# A nanobody against a mixed patch on an aldolase

How do you cover a protein surface where greasy side chains sit right beside charged ones? Burying hydrocarbon pays, while burying a charge costs something unless a partner replaces the lost water. That was the problem posed by this site, a patch of strands and adjoining loops on 2,4-dihydroxyhept-2-ene-1,7-dioic acid aldolase from Pseudomonadota. Every structure and binding effect I describe was computed rather than measured.

Here is the target, possibly a single domain of the protein: MPASRAVVPTAHASRYLQQLCKHWGHKFEVSFDPAQGRVKLPFGPVDLLADDVALTVTCTIEGDGDLARMQQVVADHLNRFAHREGELAFAWQPLA

And here is the starting nanobody: QVQLQESGGGLVQTGGSLRLSCKASGRTFNTLIYAWSRQAPGKQREFVASILVASGNTYYSGSVKGRFTVSRDNAKETVYLQMNDLKPEDSAVYYCAALVRYLEGGRERVRSYWGRGTQVTVSS

Modelled complex:
């Protein structure tokens, strides 16, 4: 299954994780706490890990979805929460 | 575990420059990011700059972009922060951090390690 990871530098990782999970909890299966989260999107799961220096985001395709499109959807949603610090930097790297 | 030691802080006048160094040692091979953060008295710690180990890509907060440059010497396991055109609002304790990937029970996890910080004071 295609997967990729971005390690997104921010001091606000837990806040963004929780905002994203609460936002998508209205439409999708979501479980989370302040340090970790999982959202089951139609593409496949998004896994989030939060600590003091970064938000780590892992996108995994299940089925026939487009990994690049999944990455874009996730990054766009997270950037909507990052208004105080400007646009978050996503450098997606494939997982082996 | 990873140990981080910052150096290069000090007193400088507005418009001046400083170069901070962060020496990383220990089990550094799974490090994903080195980052600089800073904290002024009475304020929350804020992100300054980072460098991704795999790609070398760099990222900056808006308040320092164009004035600060982060770089890394792979052979020395040292990360630098070149700070130019310094302003009084840049005064803070600057911390180096490393985000390290590890496996716990077969699951991928991350943990941050922090240095003790170095004081930068910019006088007017």
């Amino acid at each position: 299954m295609p997967a990729s990871r971005a390690v997104v530098p921010t001091a606000h990782a837990s806040r963004y994780l929780q905002q994203l999970c609460k936002h998508w909890g209205h439409k999708f299966e979501v479980s989370f706490d302040p340090a970790q989260g999982r959202v089951k999107l139609p593409f496949g799961p998004v896994d989030l890990l939060a600590d003091d220096v970064a938000l780590t985001v892992t996108c995994t395709i299940e089925g026939d979805g487009d990994l690049a499109r999944m990455q874009q959807v996730v990054a766009d949603h997270l950037n909507r929460f990052a208004h105080r610090e400007g646009e978050l930097a996503f450098a997606w790297q494939p997982l082996a | 575990q990873v140990q981080l030691q910052e150096s290069g802080g000090g007193l400088v006048q507005t418009g001046g420059s400083l170069r901070l160094s962060c020496k990383a040692s220990g089990r550094t091979f799974n490090t994903l990011i080195y980052a600089w953060s800073r904290q002024a008295p009475g304020k929350q710690r804020e992100f300054v700059a980072s460098i991704l180990v795999a790609s070398g890509n760099t990222y900056y907060s808006g308040s320092v972009k164009g004035r600060f440059t982060v770089s890394r010497d792979n052979a020395k396991e040292t990360v630098y922060l070149q700070m130019n055109d310094l302003k009084p609002e840049d005064s803070a304790v600057y911390y180096c951090a490393a985000l390290v990937r590890y496996l716990e029970g077969g699951r991928e996890r991350v943990r941050s390690y922090w240095g003790r910080g170095t004081q930068v004071t910019v006088s007017s």

I number each chain sequentially, without an antibody numbering scheme. In the starting model, the binder's L32 and I33, in CDR1, lay against target V7. Framework F47 and CDR2 residues S50 and Y59 gathered around target P9. From CDR3, L99 covered target D51 and V53, V110 met target L49, and E108 formed a salt bridge with target R5. Binder S112 and W114 also leaned on target V53.

Each round mutated the best design so far, which I'll call the baseline.

## Around target V7 and P9, and across to L49

Round 1 combined N57I in CDR2 with V110T in CDR3, and together they kept predicted affinity about at baseline. Binder position 57 only grazed target A91, whether asparagine or isoleucine. At 110, the valine's packing against target L49 gave way to glancing contacts with L49, D51 and T56. A tie like this could mean two silent mutations or two that cancelled. Neither was kept.

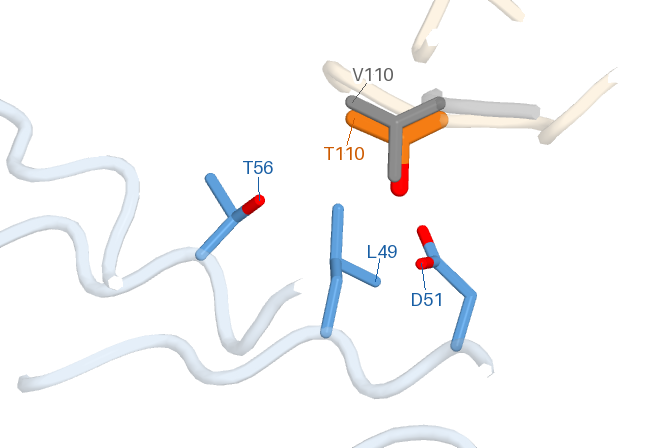
V110T beside target L49, D51 and T56, with the old side chain in gray, the new one in orange and target residues in blue. Each close-up shows one of several predicted models, with close polar atoms joined by dashes; the discussion ignores those that don't recur across predictions.

Round 2 evaluated F29D in CDR1, which neither helped nor hurt computed binding appreciably. Neither side chain held a lasting contact with the target, which probably explains why so drastic a chemical change was tolerated. Binder S50 lost its packing on target P9, and the baseline stayed.

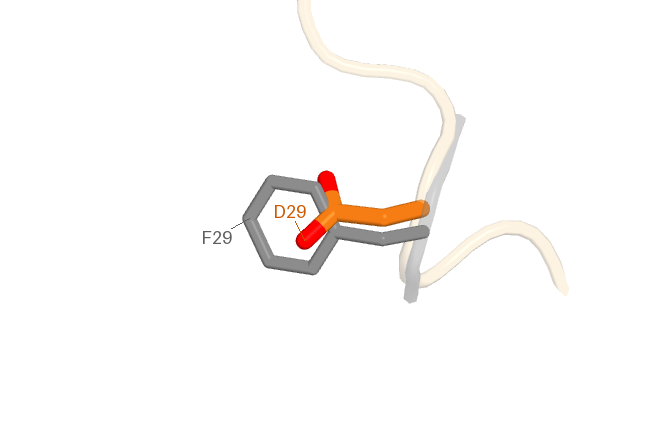
F29D, with no target residue near enough to be drawn.

In round 3, the CDR2 variant carrying L52T and Y59K was predicted to bind far less avidly than the baseline. The leucine had brushed target V7 and A91, and the tyrosine had rested on target P9 and A89. Afterwards, the binder could not be placed reliably. Aromatic rings stack well on proline, so I suspect the lost tyrosine, but the two mutations were never separated.

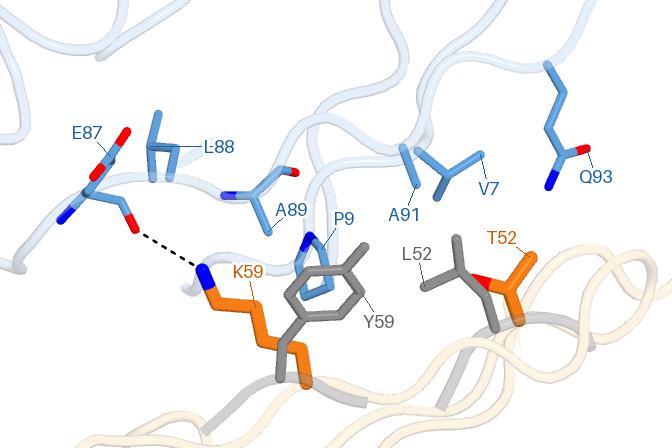
Y59K and L52T with target V7, P9, E87, L88, A89, A91 and Q93.

With I33G in place in round 4, the modelled binder underperformed the baseline by a wide margin. The isoleucine had pressed against target V7, and the variant had no dependable binding geometry. Glycine removes the whole side chain and frees the backbone, so it may have both opened a gap and loosened CDR1.

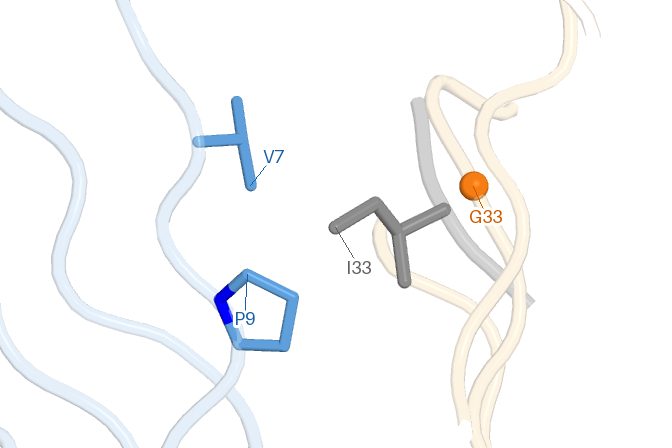
I33G laid onto the earlier design's pose, with target V7 and P9.

Round 5 paired L32F in CDR1 with R111N in CDR3, and the predicted grip loosened sharply. Binder L32 had sat on target V7, while R111 had only skimmed target D51. No convincing complex emerged. A rigid ring may not have fitted where the leucine did, although the loss of the arginine could also have mattered.

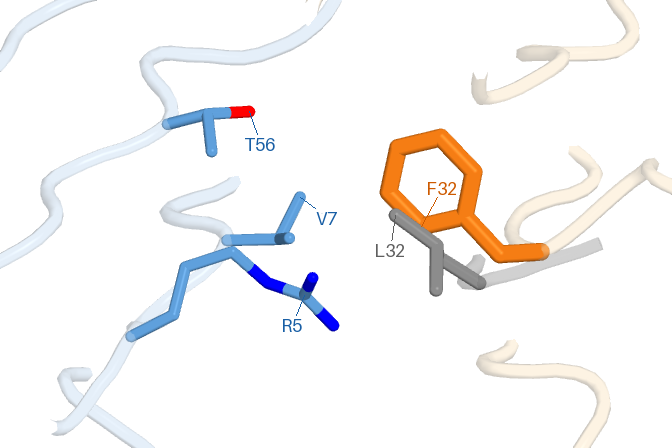
L32F near target R5, V7 and T56.

In round 6, L32A alone greatly lowered predicted affinity. The binder's placement again became uncertain, presumably because a methyl group could not reach target V7 as the leucine had. This time we could assign the loss to position 32, where being nonpolar was evidently not enough.

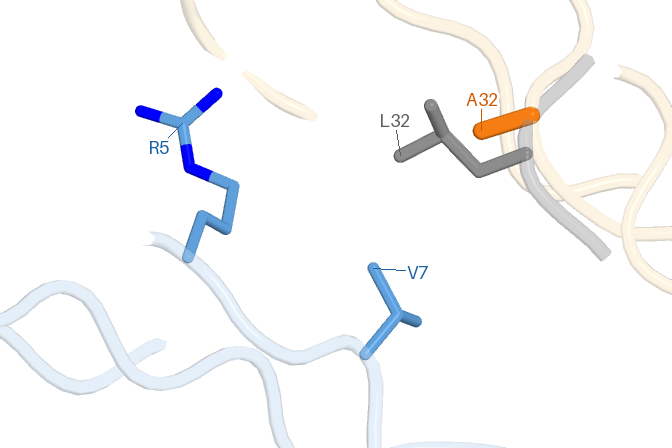
L32A near target R5 and V7.

## The L49 to V53 stretch, and the CDR2 and CDR1 side

Round 7 evaluated V110Y, which hurt computed binding. The compact valine had nestled against target L49, whereas the tyrosine variant gave no trustworthy arrangement. My reading is that the large ring was difficult to accommodate against that strand.

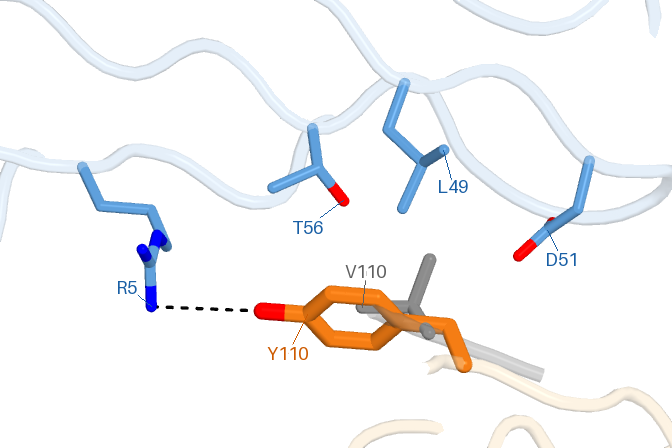
V110Y with target R5, L49, D51 and T56.

The S112Y variant of round 8 was expected to bind much less avidly than the baseline. This small CDR3 serine had fitted against target V53. With tyrosine, the complex was too uncertain to read contacts from, but crowding at a point of close approach would be a reasonable explanation.

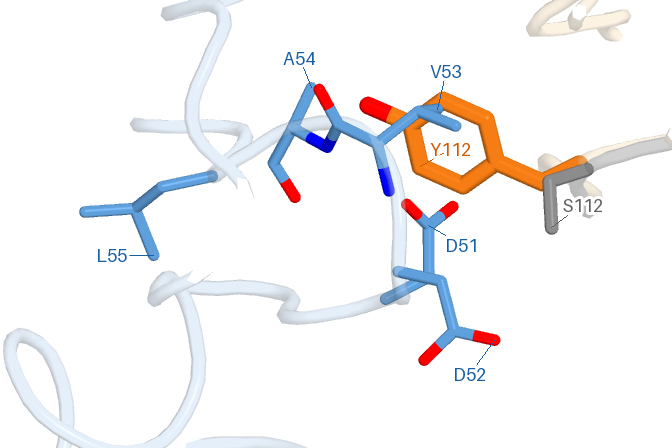
S112Y laid onto the earlier design's pose, with target D51, D52, V53, A54 and L55.

With S50K and A54D in CDR2, the binder of round 9 fell far short of the baseline in the prediction. The serine had touched target P9 closely and the alanine had scarcely reached target Q93. The variant found no clear seat. Lysine may have brought bulk and an unpaired charge to a nonpolar spot, though I cannot exclude an effect of the aspartate.

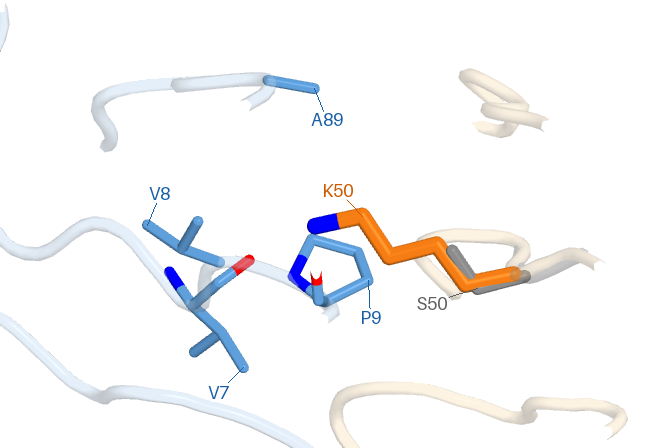
S50K laid onto the earlier design's pose, with target V7, V8, P9 and A89.

Round 10 brought R111K and S112P, and the modelled grip weakened greatly. The original residues had lain lightly on target D51 and firmly on V53, respectively, and no reliable model replaced those contacts. Lysine preserves the charge, while proline restricts the backbone and removes its amide hydrogen. That made proline the likelier cause, without proving it. The starting design was still our baseline.

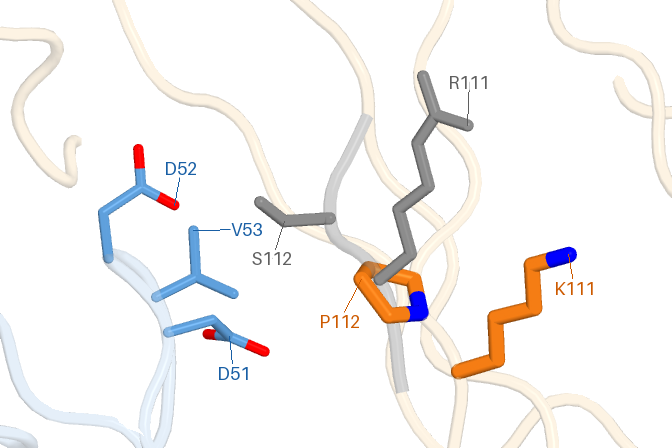
S112P and R111K beside target D51, D52 and V53.

In round 11, N57I on its own raised predicted affinity and became the new baseline. Isoleucine is a plausible neighbour for the methyl group of target A91, but it only grazed that residue, just as asparagine had. The contacts did not explain the gain.

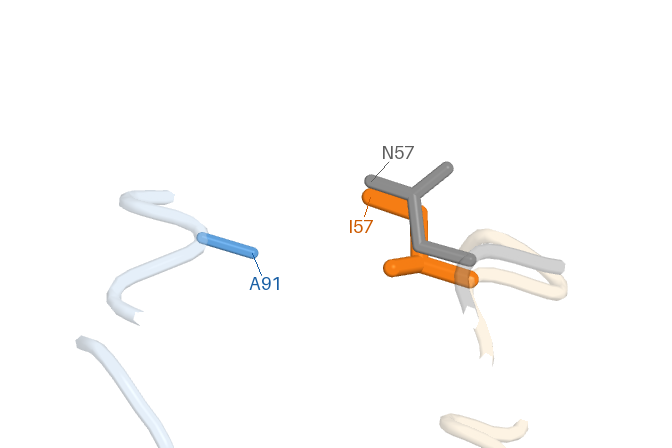
N57I beside target A91.

Round 12 evaluated I33L, which helped computed binding greatly and was carried forward. In the baseline, the isoleucine had met both target V7 and P9. Leucine kept only V7, while binder L52 now settled against V7 too. The two side chains are isomers, so moving the branch point probably allowed a better fit around that valine.

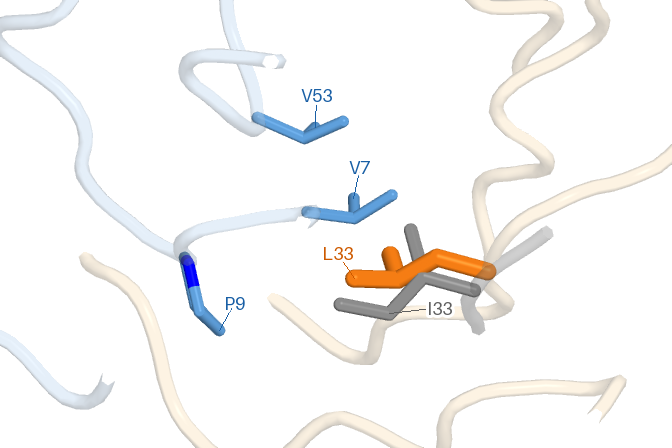
I33L with target V7, P9 and V53.

## Along CDR3 and the rim of the interface

In round 13, the variant with R111T and S112T was predicted to bind far less avidly than the baseline. By then, binder S112 was hydrogen-bonded to target D51 through both a backbone and a side-chain interaction. With threonine, the backbone bond disappeared. Position 111 still only skimmed D51, and binder A35 gained packing on target V53. Adjacent beta-branched residues may have shifted the backbone, though neither mutation was tested alone.

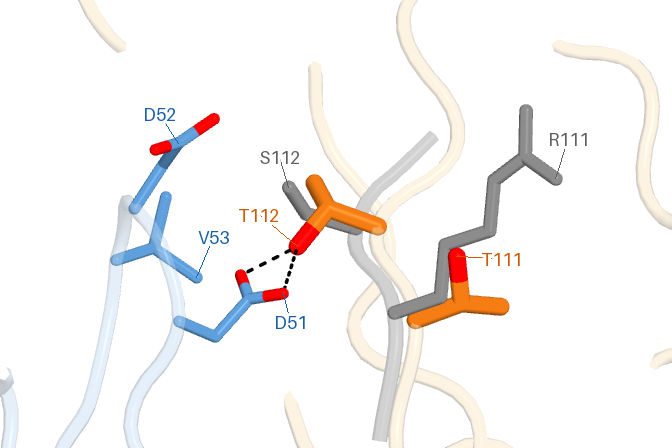
S112T and R111T beside target D51, D52 and V53.

With V110T alone in round 14, the modelled binder underperformed the baseline. Packing on target L49 again faded to light touches on L49, D51 and T56, and new contact between binder W114 and target D52 did not compensate. Threonine swaps a valine methyl for a hydroxyl, probably a poorer partner for leucine. Looking back, this cost may have masked the benefit of N57I in round 1.

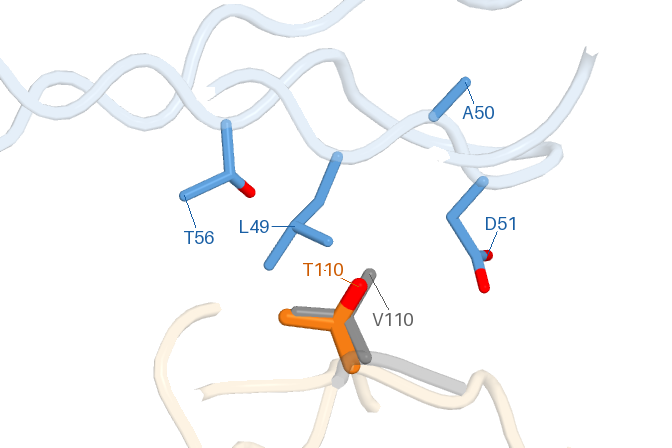
V110T with target L49, A50, D51 and T56.

Round 15 introduced T28I in CDR1, and the predicted grip neither tightened nor loosened noticeably. Binder A35 picked up contact with target V53, but position 28 had no steady partner before or after. The added hydrocarbon apparently had nothing to bury against, and it was not kept.

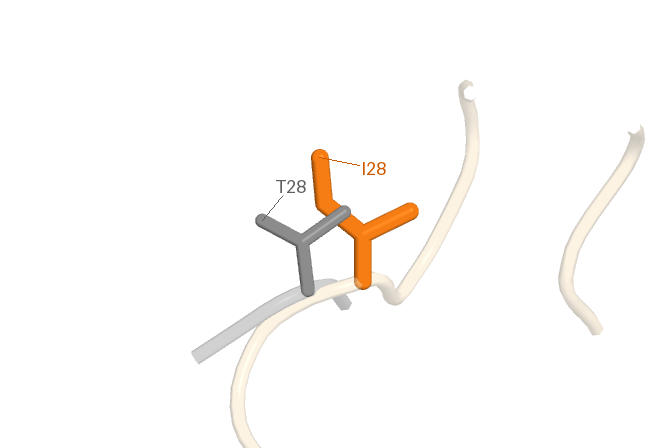
T28I, with no target residue near enough to be drawn.

In round 16, E104V in CDR3 left expected affinity about at baseline and was also set aside. Neither residue engaged the target consistently, which suggested that this particular charge contributed little to the interface.

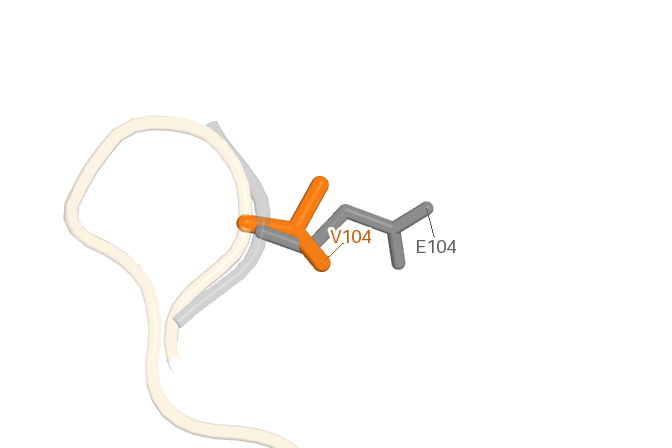
E104V, with no target residue near enough to be drawn.

Round 17 evaluated R101L with L103I, both in CDR3, and the pair helped predicted binding and was kept. Binder R101 had held a positive charge close to target R5, whereas leucine lightly touched target R5 and L49. Position 103 made no lasting contact either way. Relief of repulsion was the natural interpretation, although no variant isolated R101L.

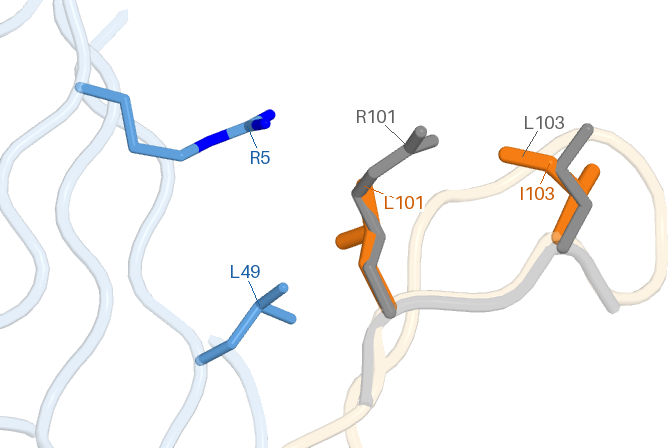
R101L and L103I with target R5 and L49.

## The whole interface

The best design carried I33L, N57I, R101L and L103I. It was predicted to bind far better than the start, and its interface was modelled with confidence.

Here is its sequence: QVQLQESGGGLVQTGGSLRLSCKASGRTFNTLLYAWSRQAPGKQREFVASILVASGITYYSGSVKGRFTVSRDNAKETVYLQMNDLKPEDSAVYYCAALVLYIEGGRERVRSYWGRGTQVTVSS

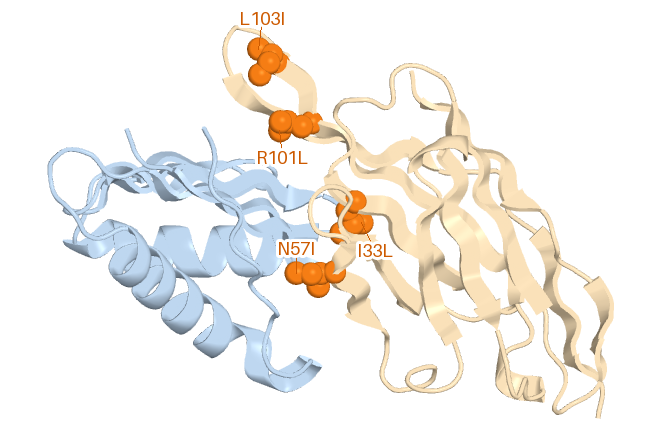
The final complex, with the target in pale blue, the binder in pale orange and side chains that differ from the start as orange spheres.

So what did this target want from a binder? Around target V7, the predictions favored leucines at binder positions 32, 33 and 52, and they strongly disfavored trimming 32 or 33. Nearby, the best design kept the aromatic Y59 over target P9 and A89. Isoleucine was preferred to asparagine at 57, for reasons that remained unclear.

Along CDR3, they favored a compact, nonpolar valine at 110 against target L49, over threonine or tyrosine, and a small serine at 112 hydrogen-bonding to target D51. Every variant that replaced that serine fared far worse. Binder L99 and W114 covered target V53, and E108 paired with target R5, though none of the three was varied.

The predictions also favored a neutral residue at binder 101, facing that same arginine, and argued against lysines near target P9, both on the evidence of paired mutations. Changes at binder 28, 29 and 104 offered little. Overall, they favored fitting hydrocarbon closely to the target's nonpolar side chains, giving its charges suitable partners, and avoiding extra bulk or like charge where the surfaces met.